The target is the DUF551 domain-containing protein from Betaproteobacteria, and the binder is an antibody Fv made of VH and VL.

Target sequence: MHLNPLQRLLRWISVEESLPDSDLTVMTFSPVGSDDPVWLGYWDGEFWYSAEGFRIFVTHWMEFPEPPTEASHGA

Starting binder, numbered sequentially along each chain: VH: EVQLQQPGPVLVKPGPSVKISCKASGFTFTDYWMHWVKQSHGKSLEWIGLVIPASGKTYYNQQFKGKATLTVDTSSSTAYMDLNSLTSEDSAVYYCTRPYFLRRGMDVWGTGTTVTVSS VL: QIVLTQSPALMAASPGEKVTITCSVSSSVFFFLLHWYQQKSETSPKPWIYGTSNLASGVPVRFSGSGSGTSYSLTISSMEAEDAATYYCQQFFNHTSTFGGGTKLEIK

Predicted structure:
Amino acid sequence: MHLNPLQRLLRWISVEESLPDSDLTVMTFSPVGSDDPVWLGYWDGEFWYSAEGFRIFVTHWMEFPEPPTEASHGA
Amino acid sequence: EVQLQQPGPVLVKPGPSVKISCKASGFTFTDYWMHWVKQSHGKSLEWIGLVIPASGKTYYNQQFKGKATLTVDTSSSTAYMDLNSLTSEDSAVYYCTRPYFLRRGMDVWGTGTTVTVSS
Amino acid sequence: QIVLTQSPALMAASPGEKVTITCSVSSSVFFFLLHWYQQKSETSPKPWIYGTSNLASGVPVRFSGSGSGTSYSLTISSMEAEDAATYYCQQFFNHTSTFGGGTKLEIK
Repeated sequence: MHLNPLQRLLRWISVEESLPDSDLTVMTFSPVGSDDPVWLGYWDGEFWYSAEGFRIFVTHWMEFPEPPTEASHGA
Repeated sequence: EVQLQQPGPVLVKPGPSVKISCKASGFTFTDYWMHWVKQSHGKSLEWIGLVIPASGKTYYNQQFKGKATLTVDTSSSTAYMDLNSLTSEDSAVYYCTRPYFLRRGMDVWGTGTTVTVSS
Repeated sequence: QIVLTQSPALMAASPGEKVTITCSVSSSVFFFLLHWYQQKSETSPKPWIYGTSNLASGVPVRFSGSGSGTSYSLTISSMEAEDAATYYCQQFFNHTSTFGGGTKLEIK
């Protein structure tokens, strides 16, 4: 699959590769046990939870993308 | 079947502390954050804070920092809230409550404990 | 720091009347994190509407919810005596929760 440059800046990070800071809400991929496998979640240093506060099984996570900006230098 | 059981009403004097229990049954206690909510008679619901049972980590509403202490005993599936330095402003019904795993808000509420601080 | 302001604080409605209760949020929230609860005297709050517009189990279809951004509402298409209660909106995100001040709805 060929991604444009912006898609390459946003990628799913495997929990086996790294984990987010424990005070950070991130996007989570939870392939089992949920109607919405892509959602908001939280790593507490020991377990993964949904942003709503229940235990989830997470395989990948991603930081939120930066907010959109006006492209005045679009060339 | 999913239940959060709290003690009945308590009458206490100003100054000391009170500890309120919330016994969970019918679900895996360590899979859900436990929240606490205050409701003064005839008034709105106020969020006090939450405890994460698996780690004991807590988050508090700033208005309740120093007033409330949230703990758990995972061996008995029980959450506790300690209220210190009691005044008449602490008279309220206190609820424990748990979120729903399908992202449907707080679906299970405790039976509520009425605390009366008499002068 | 999010504040939820409900309006009105108190109202009454006759059987059959349409009722609308509002919840204004101090800054925009995700609509799927905004919930409503019904509470009757001497009982714990009950889940009523979740994610802005979805009825909780057992809630009559005369209830509906709508809204986005900073403005949300709960509507009863035709008031019934059993609907007399206090209704609360709630938001929970990033380890903090906020409740609205409540709307006490009475039957005339």

Every structure and binding effect below was computed; nothing was measured in the lab.

The first step is a single mutation, VL F92Y. In the parent sequence, VL Phe92 sits in CDR-L3 and packs against the target's Glu52. Tyrosine keeps the ring and adds a hydroxyl. The F92Y variant is predicted to engage the target less strongly than the parent sequence does, so Phe92 stays. The model gives no trustworthy placement for Tyr92, so the contacts can't explain the drop; the added polar group may simply not be welcome there.

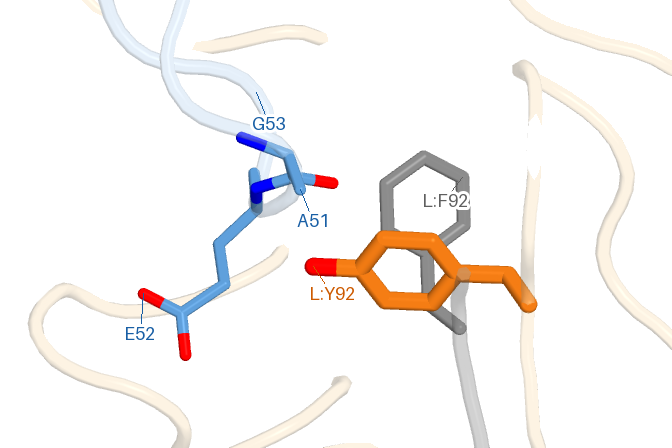
Close-up of VL F92Y, with the old side chain in gray, the new one in orange and target residues Ala51, Glu52 and Gly53 in blue. Here and below, any dashes link polar atoms that lie close in one sampled model; the discussion ignores those that don't recur across predictions.

Next come two mutations together, VH P99V + VL F93L. VH Pro99, in CDR-H3, packs on target Glu52 and Gly53, while VL Phe93, in CDR-L3, packs on target Thr25. My guess, going by the prediction, is that P99V + F93L weakens binding, and neither is kept. The variant's pose is too uncertain to read new contacts from. Losing the aromatic ring at VL 93 could plausibly hurt, but the pair can't be split into separate effects.

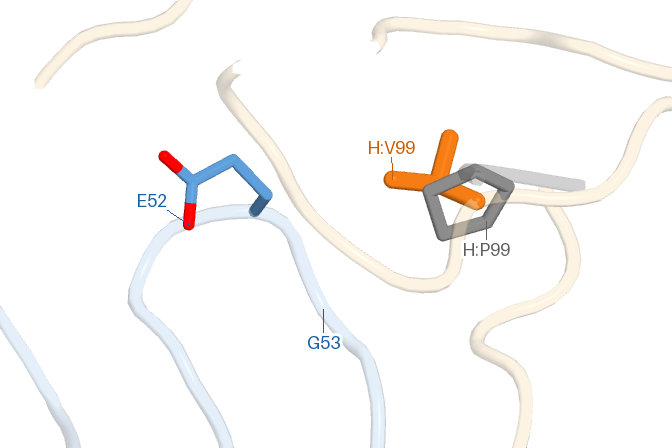
Close-up of VH P99V laid onto the earlier design's pose, near target residues Glu52 and Gly53.

This step is VH D31S + R103N, which takes a charge away at each site. VH Asp31, in CDR-H1, makes a salt bridge, a backbone-to-backbone hydrogen bond and packing contacts with target Arg55. VH Arg103, in CDR-H3, forms salt bridges with target Asp36 and Glu52, hydrogen-bonds to Ser34, and packs on Trp39, Glu52 and Phe54. Once D31S + R103N is introduced, the predicted interaction between binder and target weakens, and the parent sequence stands. No reliable pose comes out, but neither Ser nor Asn can replace those salt bridges, which is a likely reason.

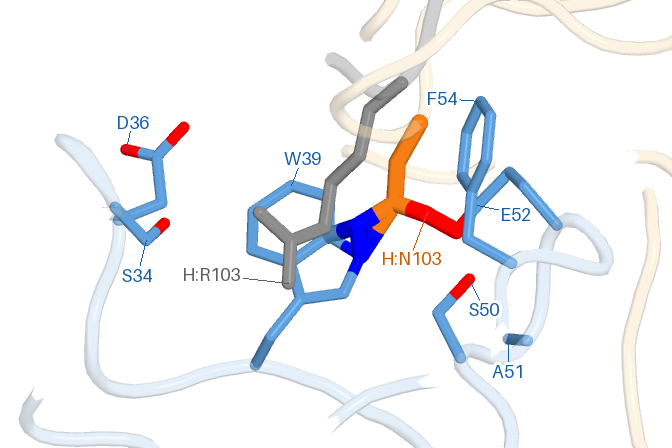
Close-up of VH R103N, with target residues Ser34, Asp36, Trp39, Ser50, Ala51, Glu52 and Phe54.

Now a single mutation in CDR-L3, VL N94K. In the parent sequence, VL Asn94 only grazes target Thr25. The modeled complex suggests that N94K tightens binding to the target, so Lys94 joins the parent sequence. Its side chain hydrogen-bonds to Thr25 and to the backbone of Asp23, and the residue packs on Tyr42 and Ala51, with a backbone-to-backbone hydrogen bond to Ala51. Nearby, VL Phe31 picks up target Leu40 and Phe64, while VL Phe32 lets go of Trp39 and Leu40. A long, positively charged side chain probably suits a spot beside an aspartate better than a short neutral one.

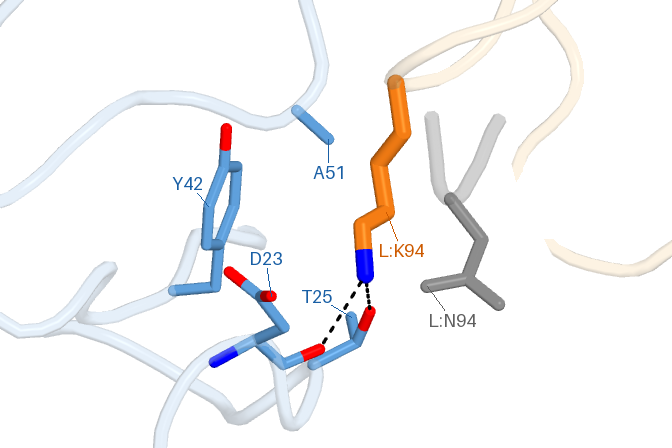
Close-up of VL N94K, with target residues Asp23, Thr25, Tyr42 and Ala51.

Next is VH W33F, in CDR-H1. VH Trp33 packs on target Tyr42, Tyr49 and Gly53, and shares a backbone-to-backbone hydrogen bond with Gly53. Consequence of W33F: strengthened binding, by prediction, and Phe33 is carried forward. Phe33 keeps everything except the packing on Tyr42, which VL His95 now covers. VH Lys57 also gains a salt bridge with target Asp44. The smaller ring may fit this spot more easily, though the contacts don't settle it.

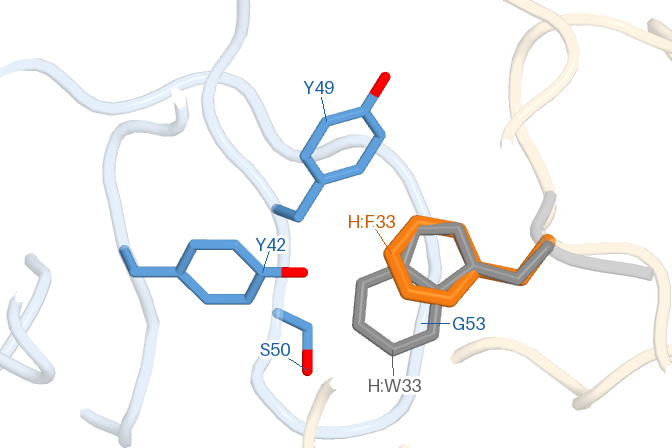
Close-up of VH W33F, with target residues Tyr42, Tyr49, Ser50 and Gly53.

Four mutations arrive at once here: VH Y32W + I52M + Y59F and VL K94E. VH Tyr32 packs on target Phe54, VH Ile52 packs on Tyr49, and VH Tyr59 makes only slight contact with Asp23. VL Lys94 has the Asp23, Thr25, Tyr42 and Ala51 contacts described above. This variant is predicted to engage the target far less strongly than the parent sequence does, and all four are dropped. There is no dependable pose to inspect. The charge reversal at VL 94 puts an acid near target Asp23, a plausible source of repulsion, but the other three mutations may contribute too.

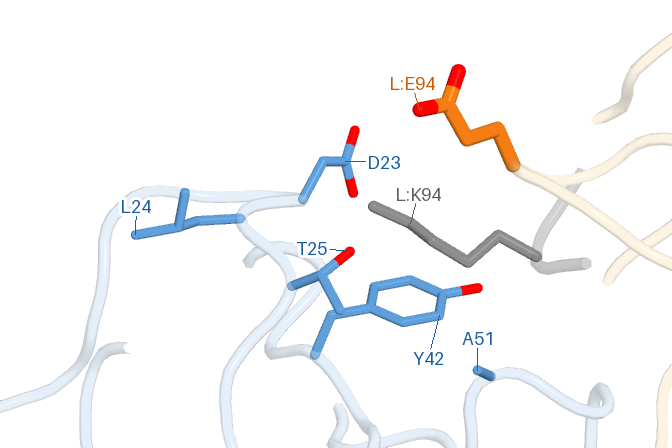
Close-up of VL K94E laid onto the earlier design's pose, near target residues Asp23, Leu24, Thr25, Tyr42 and Ala51.

Another foursome, all in VH: D31Y + F33V + Y59D + Y100W. Asp31 holds target Arg55 through packing and a backbone-to-backbone hydrogen bond, and Phe33 packs on Tyr49 and Gly53. Tyr59 and Tyr100 only brush Asp23 and Phe54. My guess, following the prediction, is that this set weakens binding badly. The parent sequence is unchanged, and the model can't place the new side chains with confidence. Y59D brings an acid toward target Asp23 and F33V removes a ring, so either could matter, but nothing here separates them.

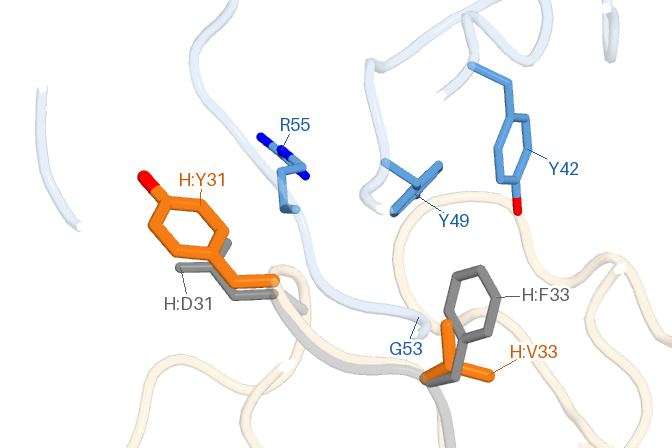
Close-up of VH D31Y and F33V laid onto the earlier design's pose, near target residues Tyr42, Tyr49, Gly53 and Arg55.

This step pairs VH F33H with VL K94N. Phe33 is the ring against target Tyr49 and Gly53; Lys94 is the residue reaching Asp23 and Thr25, and K94N returns it to the starting asparagine. Once F33H + K94N is introduced, the predicted interaction weakens sharply, so both positions stay as they were. No clear pose is available. Giving up the lysine's charge probably costs something, since Lys beat Asn there on its own, but the share due to the more polar His33 is unknown.

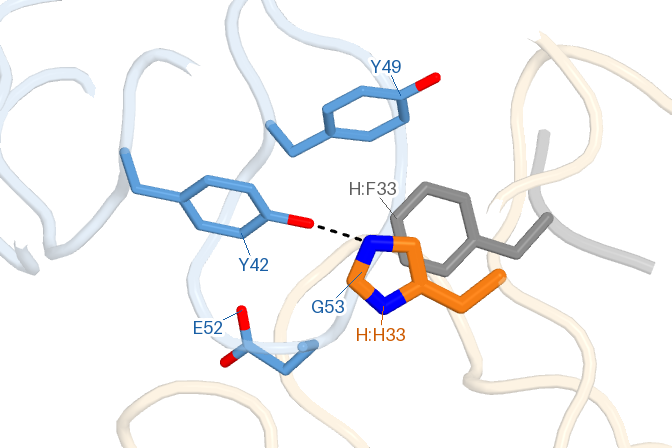
Close-up of VH F33H, with target residues Tyr42, Tyr49, Glu52 and Gly53.

Four more: VH T30S + D31N + K57L and VL L33Y. VH Thr30 lightly touches target Arg55, which Asp31 also holds. VH Lys57 hydrogen-bonds to the backbone of Asp44 and forms a salt bridge with it, and VL Leu33 packs on Glu52. The modeled complex suggests that this combination loosens binding to the target, and none of it is kept. Asn31 retains the Arg55 contacts listed for Asp31, and Tyr33 even gains hydrogen bonds to Trp39 and Glu52. Leu57, however, has no lasting contact. Losing the lysine's charge beside Asp44 is the likeliest culprit, though not an isolated one.

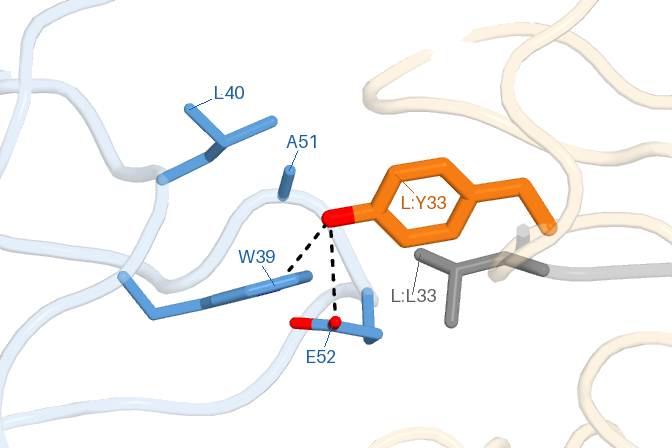
Close-up of VL L33Y, with target residues Trp39, Leu40, Ala51 and Glu52.

Back to a single mutation, VH P99Y. Pro99 is the compact CDR-H3 residue packed on target Glu52 and Gly53, and tyrosine is much larger. Consequence of P99Y: strongly weakened binding, as predicted, so the proline remains. The pose is too unsure to show what Tyr99 does. Bulk is the obvious suspect where the parent residue is small.

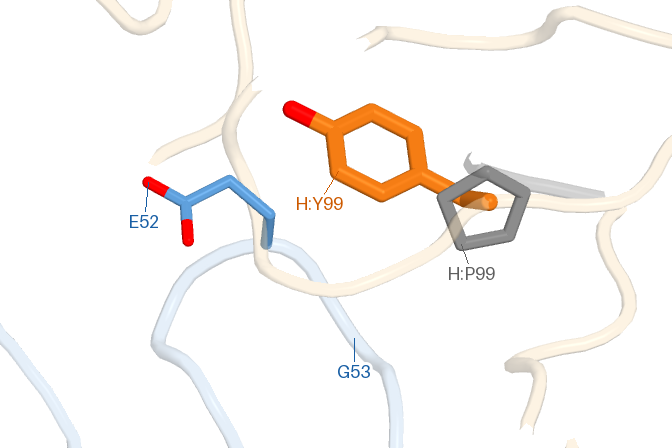
Close-up of VH P99Y laid onto the earlier design's pose, near target residues Glu52 and Gly53.

Here the set is VH L102N + R103H and VL F30I + K94M. VH Leu102 packs on target Ser34 and Asp35. Arg103 has its salt bridges to Asp36 and Glu52, a hydrogen bond to Ser34, and packing on Trp39 and Glu52. VL Phe30 packs on Phe64, and Lys94 is as before. This variant is predicted to engage the target more strongly than the parent sequence does, and all four mutations are carried forward. Asn102 now hydrogen-bonds to Ser34 and Asp35. His103 hydrogen-bonds to Trp39 and Ser50 and packs on Trp39, Glu52 and Phe54. Met94 keeps the packing and the Ala51 backbone bond but loses the lysine's side-chain hydrogen bonds, and Ile30 holds no stable contact. The new polar contacts in CDR-H3 may outweigh those losses, but the four can't be credited separately.

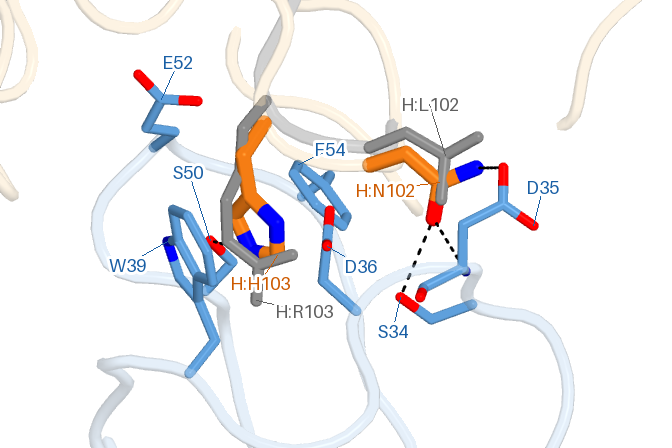
Close-up of VH R103H and L102N, with target residues Ser34, Asp35, Asp36, Trp39, Ser50, Glu52 and Phe54.

The next step tests that histidine alone: VH H103L. His103 has the hydrogen bonds to target Trp39 and Ser50 and the packing on Trp39, Glu52 and Phe54. My guess, again from the prediction, is that H103L weakens binding by a wide margin; His103 stays. Leu103 still packs on Trp39, and its backbone hydrogen-bonds to Glu52, but the other contacts go. VH Asp31 and Asn102 also lose some of theirs. Leucine's side chain can't hydrogen-bond, which probably explains much of the loss.

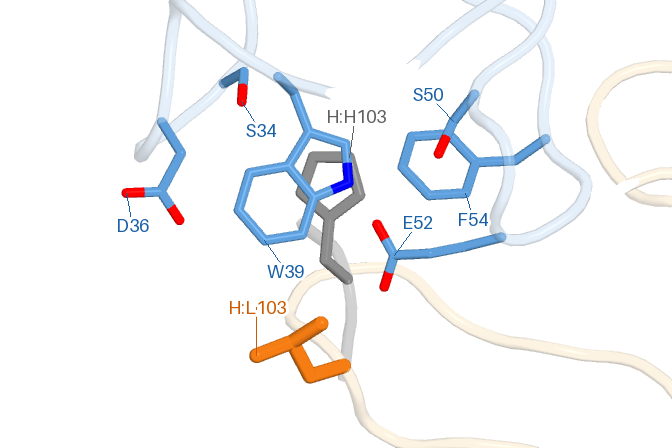
Close-up of VH H103L, with target residues Ser34, Asp36, Trp39, Ser50, Glu52 and Phe54.

Now VH D31Y + F33V + H103R with VL H35K. Asp31, Phe33 and His103 hold the target contacts already described, and VL His35, in CDR-L1, hydrogen-bonds to target Glu52. Once these four are introduced, the predicted interaction between binder and target weakens greatly, and the parent sequence is retained. With no firm pose, the contacts offer no explanation. Replacing Phe33's ring with a small aliphatic side chain may be part of it, but this set can't show that.

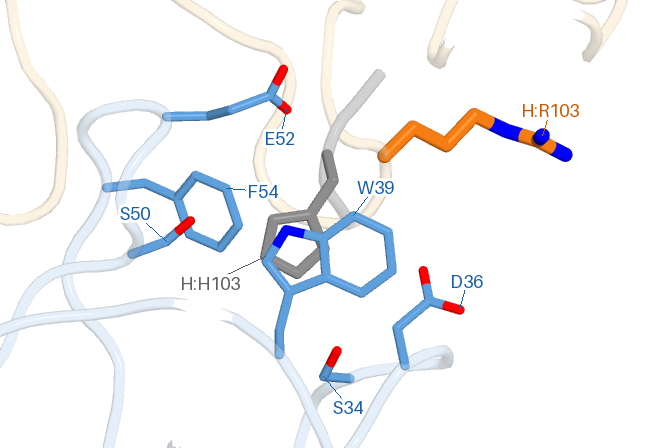
Close-up of VH H103R laid onto the earlier design's pose, near target residues Ser34, Asp36, Trp39, Ser50, Glu52 and Phe54.

Another four: VH F33H + N102L + H103R and VL M94N. The last three restore starting residues. They replace Asn102, bonded to target Ser34 and Asp35; His103, on Trp39 and its neighbors; and Met94, packed on Asp23, Tyr42 and Ala51. Phe33 still packs on Tyr49 and Gly53. The modeled complex suggests that the set loosens binding to the target severely, so nothing changes in the parent sequence. The new side chains can't be placed reliably. Swapping polar Asn102 for leucine probably forfeits its hydrogen bonds, though blame is shared among four mutations.

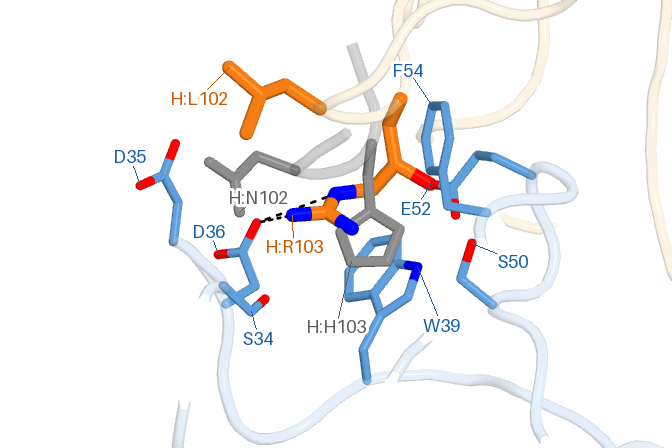
Close-up of VH H103R and N102L, with target residues Ser34, Asp35, Asp36, Trp39, Ser50, Glu52 and Phe54.

This step combines VH Y100G with VL M94K. Tyr100, in CDR-H3, has only marginal contact with target Phe54, while Met94 packs on Asp23, Tyr42 and Ala51 and keeps the backbone bond to Ala51. Consequence of Y100G + M94K: strengthened binding, by prediction, and both enter the parent sequence. Lys94 regains its side-chain hydrogen bonds to Thr25 and the Asp23 backbone. Gly100 touches Phe54 as faintly as tyrosine did, and VH Phe101 now packs on Gly33. VL His35 loses its bond to Glu52. Lysine's charge near Asp23 is the likelier contributor, but the pair was not separated.

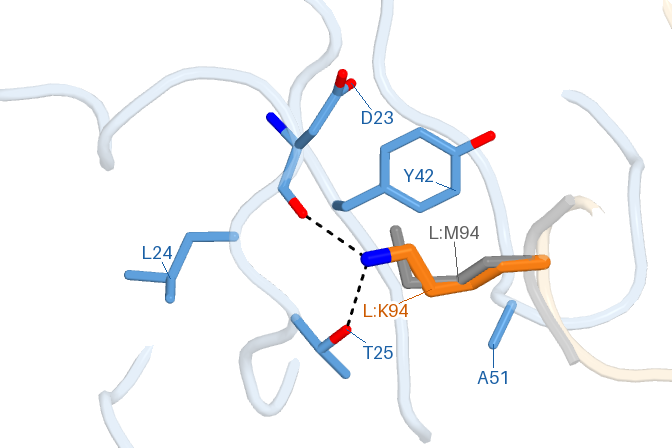
Close-up of VL M94K, with target residues Asp23, Leu24, Thr25, Tyr42 and Ala51.

The next set is VH Y32L + F33V + S55D + R104K. Tyr32 packs on target Phe54 and Phe33 on Tyr49 and Gly53; Ser55 sits lightly by Asp44, and Arg104 lightly by Asp35 and Glu52. This variant is predicted to engage the target far less strongly than the parent sequence does, and all four are rejected. Leu32 and Val33 keep the same partners, and VH Lys57 and Tyr59 even gain contacts with Asp23. But Asp55 places a negative charge close to Asp44, VH Phe101 loses Gly33 and Ser34, and Asn102 loses its bond to the Asp35 backbone. Like-charge repulsion is a reasonable suspect, not a proven one.

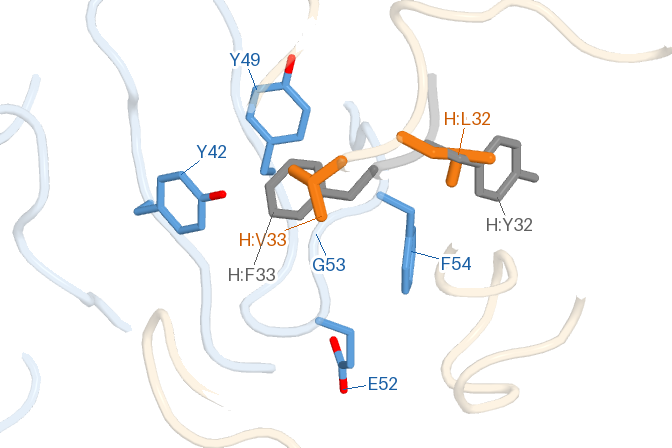
Close-up of VH F33V and Y32L, with target residues Tyr42, Tyr49, Glu52, Gly53 and Phe54.

That leaves the parent sequence from the Y100G + M94K step as the overall best. Relative to the start it carries VH W33F, Y100G, L102N and R103H, plus VL F30I and N94K. It is predicted to bind far better than the starting design, with moderate confidence in the modeled interface.

Final binder: VH: EVQLQQPGPVLVKPGPSVKISCKASGFTFTDYFMHWVKQSHGKSLEWIGLVIPASGKTYYNQQFKGKATLTVDTSSSTAYMDLNSLTSEDSAVYYCTRPGFNHRGMDVWGTGTTVTVSS VL: QIVLTQSPALMAASPGEKVTITCSVSSSVIFFLLHWYQQKSETSPKPWIYGTSNLASGVPVRFSGSGSGTSYSLTISSMEAEDAATYYCQQFFKHTSTFGGGTKLEIK

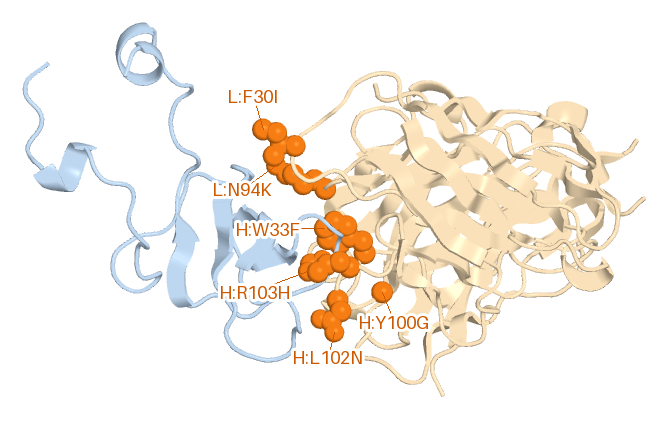
The whole final complex, with the target in pale blue, the binder in pale orange and the side chains that differ from the start as orange spheres.

So what does this target want? The predictions favor a positive side chain at VL 94, beside target Asp23: lysine beats asparagine on its own, and returns in a winning pair after methionine. At VH 33 they favor phenylalanine; it beats tryptophan alone, while every set containing valine or histidine there does far worse, always in company. VH 103 wants a side chain that can both pack and hydrogen-bond around Trp39 and Glu52. Histidine does this, and leucine alone is much worse. VH 102 seems to suit a polar asparagine facing Ser34 and Asp35, though it was never isolated.

Keep VH Pro99 compact, since tyrosine alone is badly predicted, and keep VL Phe92 without the extra hydroxyl. VH Asp31 opposite Arg55 and VH Lys57 opposite Asp44 look worth holding, but they were only changed alongside other residues. Above all, be wary of adding acids near target Asp23 or Asp44: each set that did so was predicted to be far worse, even if no single mutation proves why. And don't judge by new contacts alone, because several losing variants gained some.